Side chains at the interface of a nanobody and a methionine sulfoxide reductase

The target is peptide-methionine (R)-S-oxide reductase, an enzyme that repairs oxidized methionine in proteins. Its binding site combines loop residues with parts of neighboring strands. All structures and outcomes here are computed predictions of binding, and none has been measured.

Target sequence: MTDTKTERQLTPEQYRVLRERGTERPGSSPLNHEKRPGEFECAGCGAELFDAHTKFESGTGWPSFWDTKPGAVTTTTDTSHGMVRTEFNCAKCGGHLGHVFNDGPGPTGLRYCTNGCALDFKPAAK

Starting nanobody: QVQLQESGGGLVQAGGSLRLSCAASGNISSYNLAGWYRQAPGKEREFVASINRGGSTLYADSVKGRFTISRDNAKNTVYLQMNSLKPEDTAVYYCAVIRYSTRVPGESEVYWGQGTQVTVSS

Structure prediction before any mutation:
Amino acid sequence: MTDTKTERQLTPEQYRVLRERGTERPGSSPLNHEKRPGEFECAGCGAELFDAHTKFESGTGWPSFWDTKPGAVTTTTDTSHGMVRTEFNCAKCGGHLGHVFNDGPGPTGLRYCTNGCALDFKPAAK
Amino acid sequence: QVQLQESGGGLVQAGGSLRLSCAASGNISSYNLAGWYRQAPGKEREFVASINRGGSTLYADSVKGRFTISRDNAKNTVYLQMNSLKPEDTAVYYCAVIRYSTRVPGESEVYWGQGTQVTVSS
Repeated sequence: MTDTKTERQLTPEQYRVLRERGTERPGSSPLNHEKRPGEFECAGCGAELFDAHTKFESGTGWPSFWDTKPGAVTTTTDTSHGMVRTEFNCAKCGGHLGHVFNDGPGPTGLRYCTNGCALDFKPAAK
Repeated sequence: QVQLQESGGGLVQAGGSLRLSCAASGNISSYNLAGWYRQAPGKEREFVASINRGGSTLYADSVKGRFTISRDNAKNTVYLQMNSLKPEDTAVYYCAVIRYSTRVPGESEVYWGQGTQVTVSS
């Protein structure tokens, strides 16, 4: 068994994404349409990943962000599926979150294309 | 393949206004984002403003409150209204449209215009 003191109880789809580097189907997460102020956290460990103000509607069917909280993610090269992409992971628990691209709309020029099931949304107080 | 043509640039005094237009040869509502970028001599191209298919906008901090991006899907045109212009706004302004992949995270199609010069004199 894995170390249970860092393991959250994950649904099978969350496990497939966070621990097995799967990609959820586009459009499947209700977080695609989440627009309230607040924070997006890693569903695997609760680490803060994105401020809601960096979320943008990409039209892809995956929650998309143009920036992260400082130090919130790590990146690796992913050569799977005959592509070269930059994978990003939760810096705290190592869970797979998605891929980042240099085609974003905002000040960073980045698009963090993120699996919604790997995220928990915490609305801002009030 | 869409082709983009910017217009509306020119020489303007500080404090003045210009409206840039970006006319597309094709259906701009098929793209997820449209945006404006600028490049001053010797500097890298930087983000100015973007608008998504649903009308939501983003702005660089340096232009917030002074510039407004908009689009008219019926005319296949994206606009940048630039008010309270400063000498620091002097640059070539480029229009771009972006279509993101919905099948697999990755591939995007990005198309650029050829640019229009904006010069703001003090």

Numbering runs sequentially along each chain, with no antibody numbering scheme. The nanobody's CDR3 loop meets target residues including T60, W62, D103 and R111, while CDR1, CDR2 and the framework meet the target's E57, S58 and P105. Each variant is made from and compared with the baseline, the best design up to that point. Replacements are always in the binder.

Q: Binder I98 grazes target D103, and binder T102 rests against target T60. What follows from changing I to L at position 98 and T to R at position 102, both in CDR3?

A: The pair is computed to be unfavorable and is dropped. L98 sits against D103, R102 still meets T60, and binder Y100 gains contact with target F56. These contacts do not explain the loss, and neither replacement can be blamed alone.

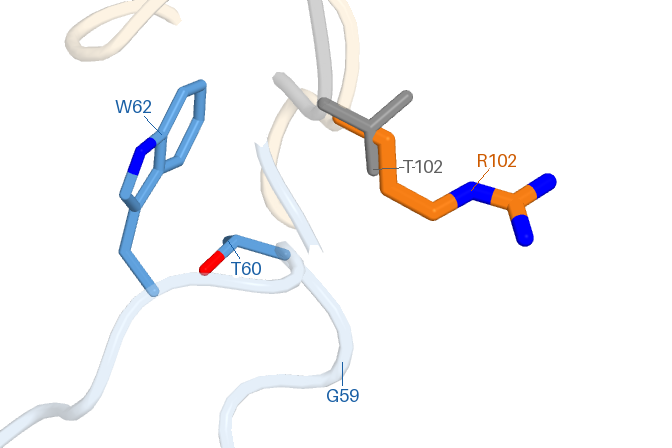
T to R at position 102 near target G59, T60 and W62, with the old side chain gray, the new one orange and target residues blue. Only one of the repeated predictions is pictured each time, with dashes for its possible hydrogen bonds; the text follows the consensus of the predictions, so the two can differ.

Q: Binder E107 in CDR3 makes no lasting contact with the target. What does E to L at position 107 do?

A: The change is computed to be about neutral, so E107 stays. Leucine only brushes target F101 and D103, probably burying too little surface to matter.

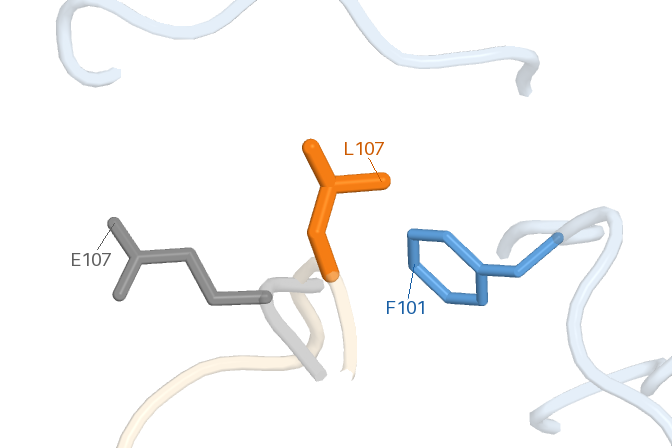
E to L at position 107, with target F101.

Q: Binder S108 in CDR3 lies against target D103 and hydrogen-bonds to it. How does S to R at position 108 fare?

A: It is computed to be strongly unfavorable, and the model cannot place the binder reliably. Arginine might seem a natural partner for aspartate, but it probably needs more room than this spot offers. The baseline keeps serine.

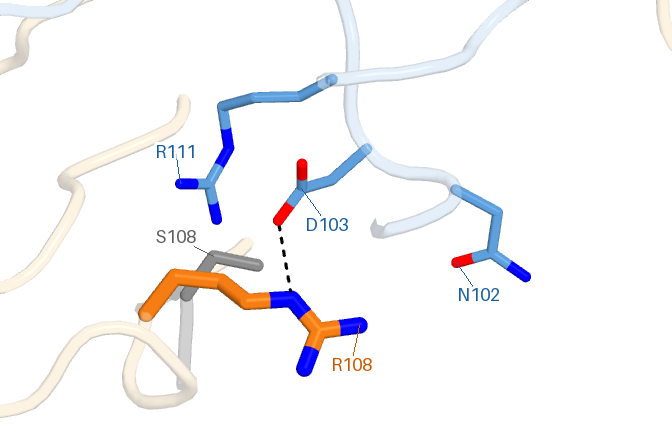
S to R at position 108, with target N102, D103 and R111.

Q: Binder Y100 contacts target S58, T60, D103 and R111 and hydrogen-bonds to the D103 backbone, while binder T102 meets T60. What happens with Y to I at position 100 and T to N at position 102?

A: Together they are computed to be highly unfavorable and are discarded. No dependable binding arrangement emerges. Isoleucine lacks tyrosine's reach and hydroxyl, a plausible cause, though N102 may contribute.

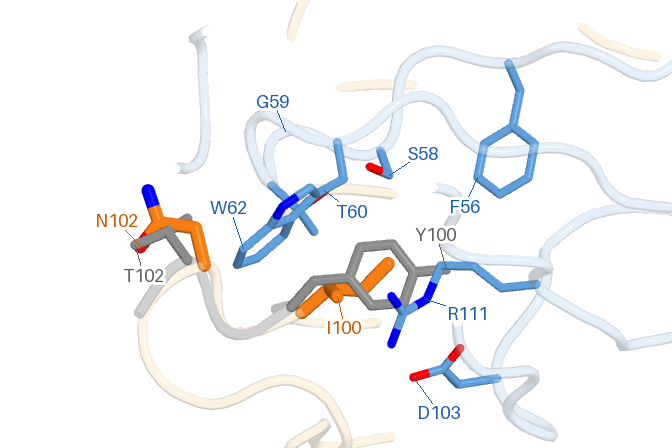
Y to I at position 100 and T to N at position 102, with target residues including S58, T60, D103 and R111.

Q: Binder S50 in CDR2 lightly touches target P105. What is the effect of S to M at position 50?

A: This replacement is computed to be favorable and enters the baseline. Methionine makes light contact with target F56 as well as P105, while binder F47 loses contact with target P107. A longer, nonpolar side chain probably suits this hydrophobic patch better than serine does.

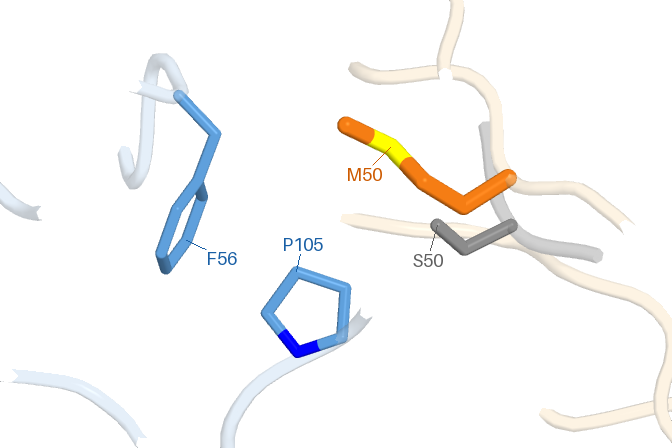
S to M at position 50, with target F56 and P105.

Q: Binder Y100 still spans target S58, T60, D103 and R111. What comes of Y to A at position 100 by itself?

A: The variant is computed to be very unfavorable, with no trustworthy placement on the target, so tyrosine stays. This isolates position 100 and suggests that its ring and backbone-binding hydroxyl anchor the interface, consistent with the isoleucine variant.

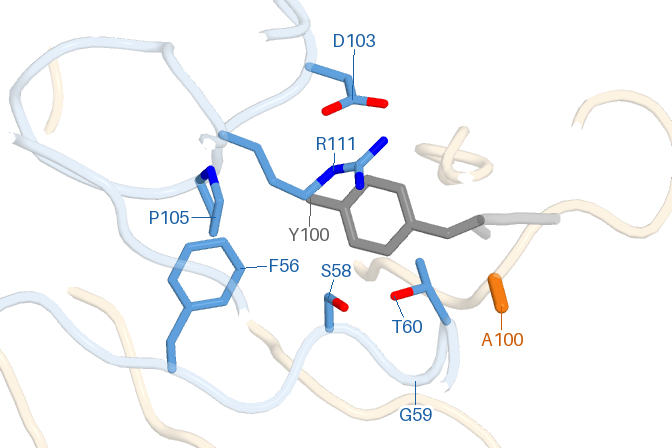
Y to A at position 100, with target residues including S58, T60, D103 and R111.

Q: Binder S101 in CDR3 skims target T60 and W62. How does S to A at position 101 compare?

A: Predicted binding is essentially unchanged, and S101 is retained. Alanine makes the same faint contacts, so the serine hydroxyl appears to add little.

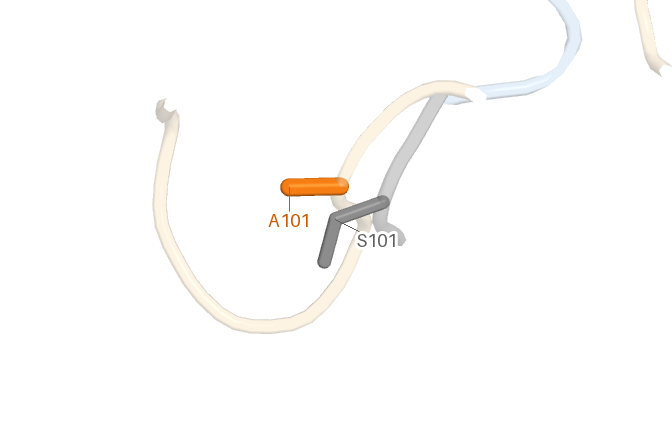
S to A at position 101, with no target residue near enough to be drawn.

Q: Binder G106 in CDR3 is in slight contact with target F101, D103 and R111. What results from G to F at position 106?

A: Phenylalanine is computed to be unfavorable here and is not adopted. It lies against target M83 and R85, and its backbone hydrogen-bonds to R111. The added contact does not account for the result, but the loop may need a backbone shape that glycine adopts more easily.

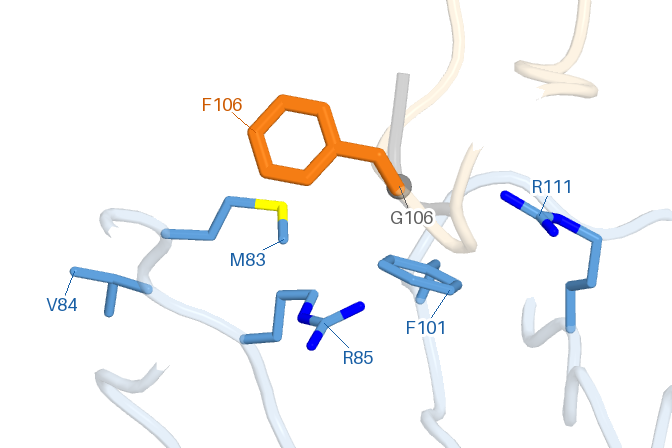
G to F at position 106, with target M83, V84, R85, F101 and R111.

Q: Binder L58 in CDR2 rests on target P105, and binder S101 skims target T60 and W62. What about L to R at position 58 with S to L at position 101?

A: The combination is computed to be severely unfavorable and is set aside. The binder's position becomes uncertain. Arginine may put charge on a nonpolar patch, or leucine may crowd a spot that accepts serine and alanine; this variant cannot separate the two.

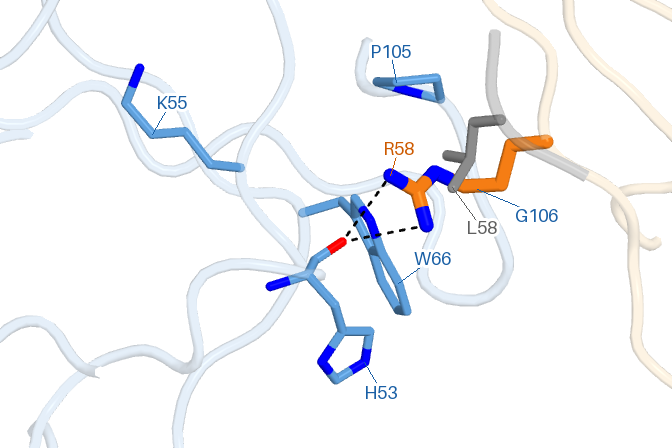
L to R at position 58, with target residues including K55, W66 and P105.

Q: Binder S108 holds its hydrogen bond to target D103. What does S to F at position 108 do?

A: It is computed to be strongly unfavorable, leaving no credible model of the complex, and the baseline stands. A neutral ring fares like charged arginine, which points to size as the likely problem.

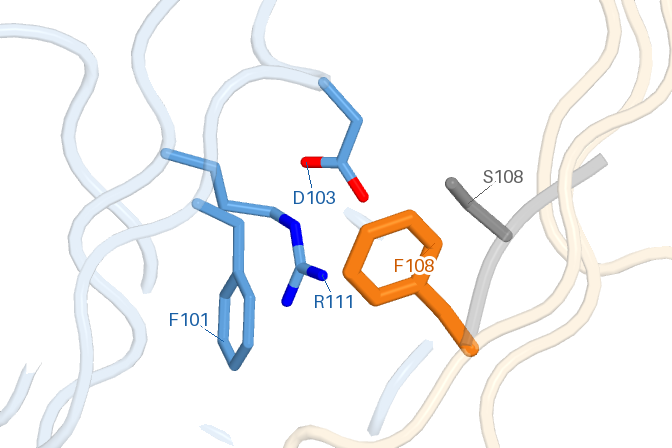
S to F at position 108, with target F101, D103 and R111.

Q: Binder N52 in CDR2 sits against target E57. What follows from N to A at position 52?

A: The change is computed to be strongly favorable and is carried forward. Alanine still meets E57, which now forms hydrogen bonds with binder S56 and the backbone of binder G54. The smaller side chain probably lets CDR2 settle around the glutamate. The gain comes even though binder T102, V104 and P105 loosen from target T60, M83 and W62, respectively.

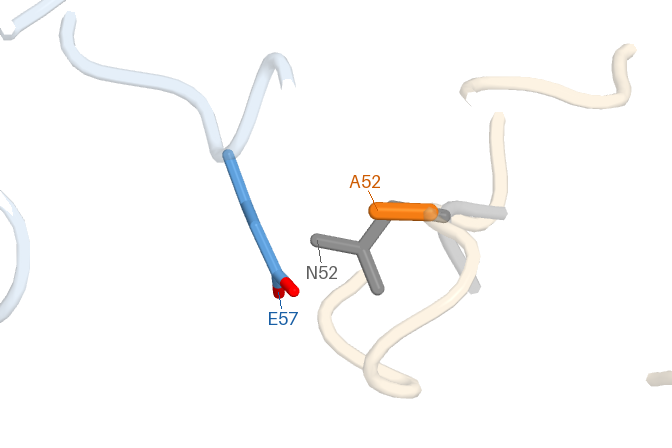
N to A at position 52, with target E57.

Q: In this baseline, binder E107 again has no persistent target contact. How does E to L at position 107 fare now?

A: The computed effect is negligible, and E107 remains. Leucine finds no lasting partner either, so neither charge nor hydrophobicity seems to matter much here.

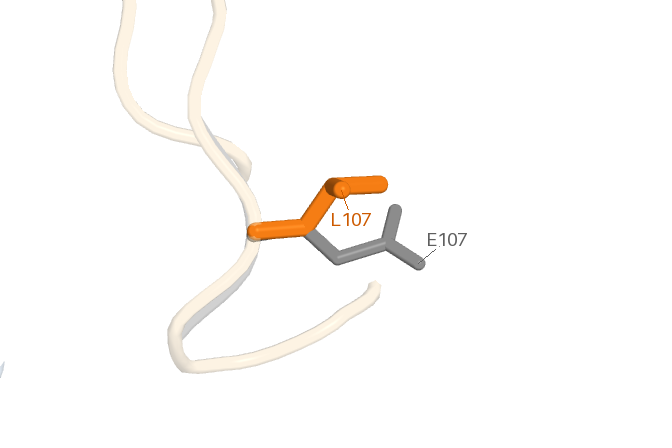
E to L at position 107, with no target residue within drawing range.

Q: Binder L33 in CDR1 nestles against target F56 and P105. What is the effect of L to K at position 33?

A: Lysine is computed to be highly unfavorable and is rejected. The model finds no reliable way to seat the binder. Burying a charge against phenylalanine and proline is probably costly, whereas leucine matches their nonpolar surfaces.

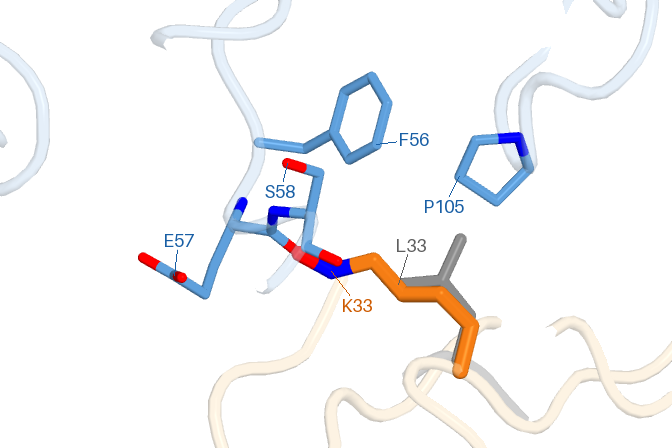
L to K at position 33, with target F56, E57, S58 and P105.

Q: The binder's own P105, in CDR3, now only grazes target M83, R85 and F101. What happens with P to Y at position 105?

A: The variant is computed to be roughly neutral, so proline stays. Tyrosine contacts target W62, R85, H99, F101 and C113 and hydrogen-bonds to H99. The pocket seems able to take a large side chain, but the contacts do not explain why filling it brings no gain.

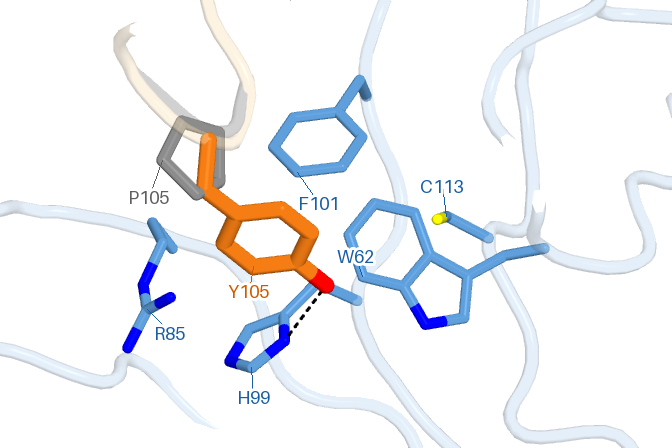
P to Y at position 105, with target W62, R85, H99, F101 and C113.

Q: Binder S108 still touches and hydrogen-bonds to target D103. What comes of S to Y at position 108?

A: This is computed to be very unfavorable and is not kept. Tyrosine lies against D103, but the hydrogen bond is gone. As with arginine and phenylalanine, bulk probably prevents a close approach, and a hydroxyl on a long ring is no substitute for serine's.

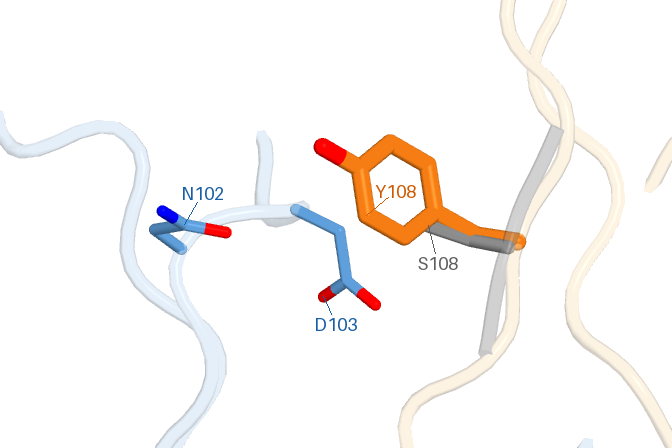
S to Y at position 108, with target N102 and D103.

Q: Binder G55 in CDR2 brushes target E57, and binder V104 in CDR3 brushes target M83. How do G to L at position 55 and V to T at position 104 fare together?

A: The pair makes little computed difference, and the baseline holds. L55 remains at the edge of E57, and T104 has no consistent target contact. Both positions look peripheral, although opposing effects could cancel.

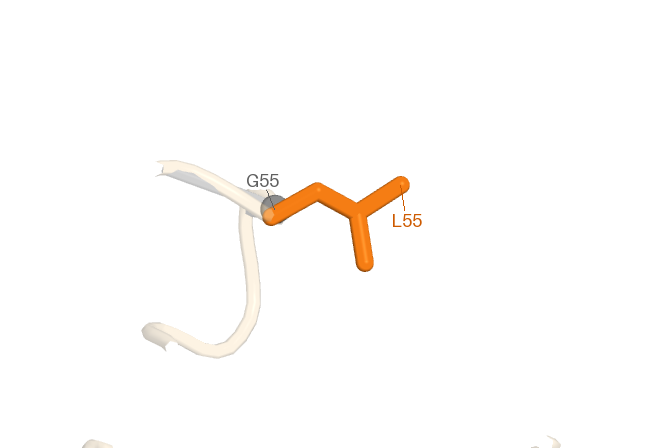
G to L at position 55, with no target residue close enough to appear.

Q: Binder P105 grazes target M83, R85 and F101, and binder S108 hydrogen-bonds to target D103. What results from P to M at position 105 with S to G at position 108?

A: Together they are computed to be favorable, and both join the baseline. M105 fits against target T23, W62, C113 and T114, and its backbone hydrogen-bonds to R85. G108 bonds to D103 through its backbone. Binder T102 regains target T60, binder G106 makes a backbone hydrogen bond to target R111, and binder E107 meets target F101. Flexible methionine may suit the pocket while glycine lets the loop draw closer, but neither can take the credit alone.

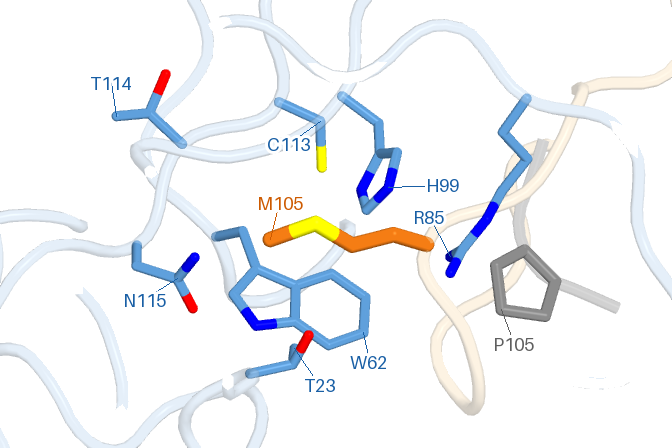
P to M at position 105, with target residues including T23, W62, R85, C113 and T114.

The best design overall carries M50, A52, M105 and G108. It is computed to be much more favorable than the starting nanobody, with a confidently predicted interface.

Final nanobody: QVQLQESGGGLVQAGGSLRLSCAASGNISSYNLAGWYRQAPGKEREFVAMIARGGSTLYADSVKGRFTISRDNAKNTVYLQMNSLKPEDTAVYYCAVIRYSTRVMGEGEVYWGQGTQVTVSS

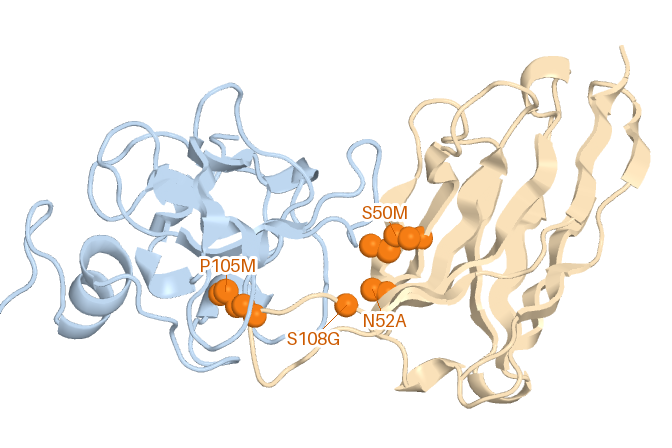
The whole final complex, with the target pale blue, the binder pale orange and the side chains that differ from the start as orange spheres.

For this target, the predictions favor a tyrosine at binder position 100, spanning the target's S58, T60, D103 and R111. They favor nonpolar side chains over the target's F56 and P105, supplied by binder L33 and M50 with F47 and L58 alongside. Alanine at binder position 52 appears to help CDR2 hydrogen-bond to target E57. In CDR3, they favor glycine at 106 and a small residue at 108 that can hydrogen-bond to target D103. Methionine at 105, reaching toward target W62 and C113, is supported only in combination with G108.

The predictions argue against bulk at binder position 108, phenylalanine at 106, lysine at 33 and removal of the tyrosine at 100. Extra contacts alone are a poor guide, since the rings tried at 105 and 106 touch more of the target without improving predicted binding.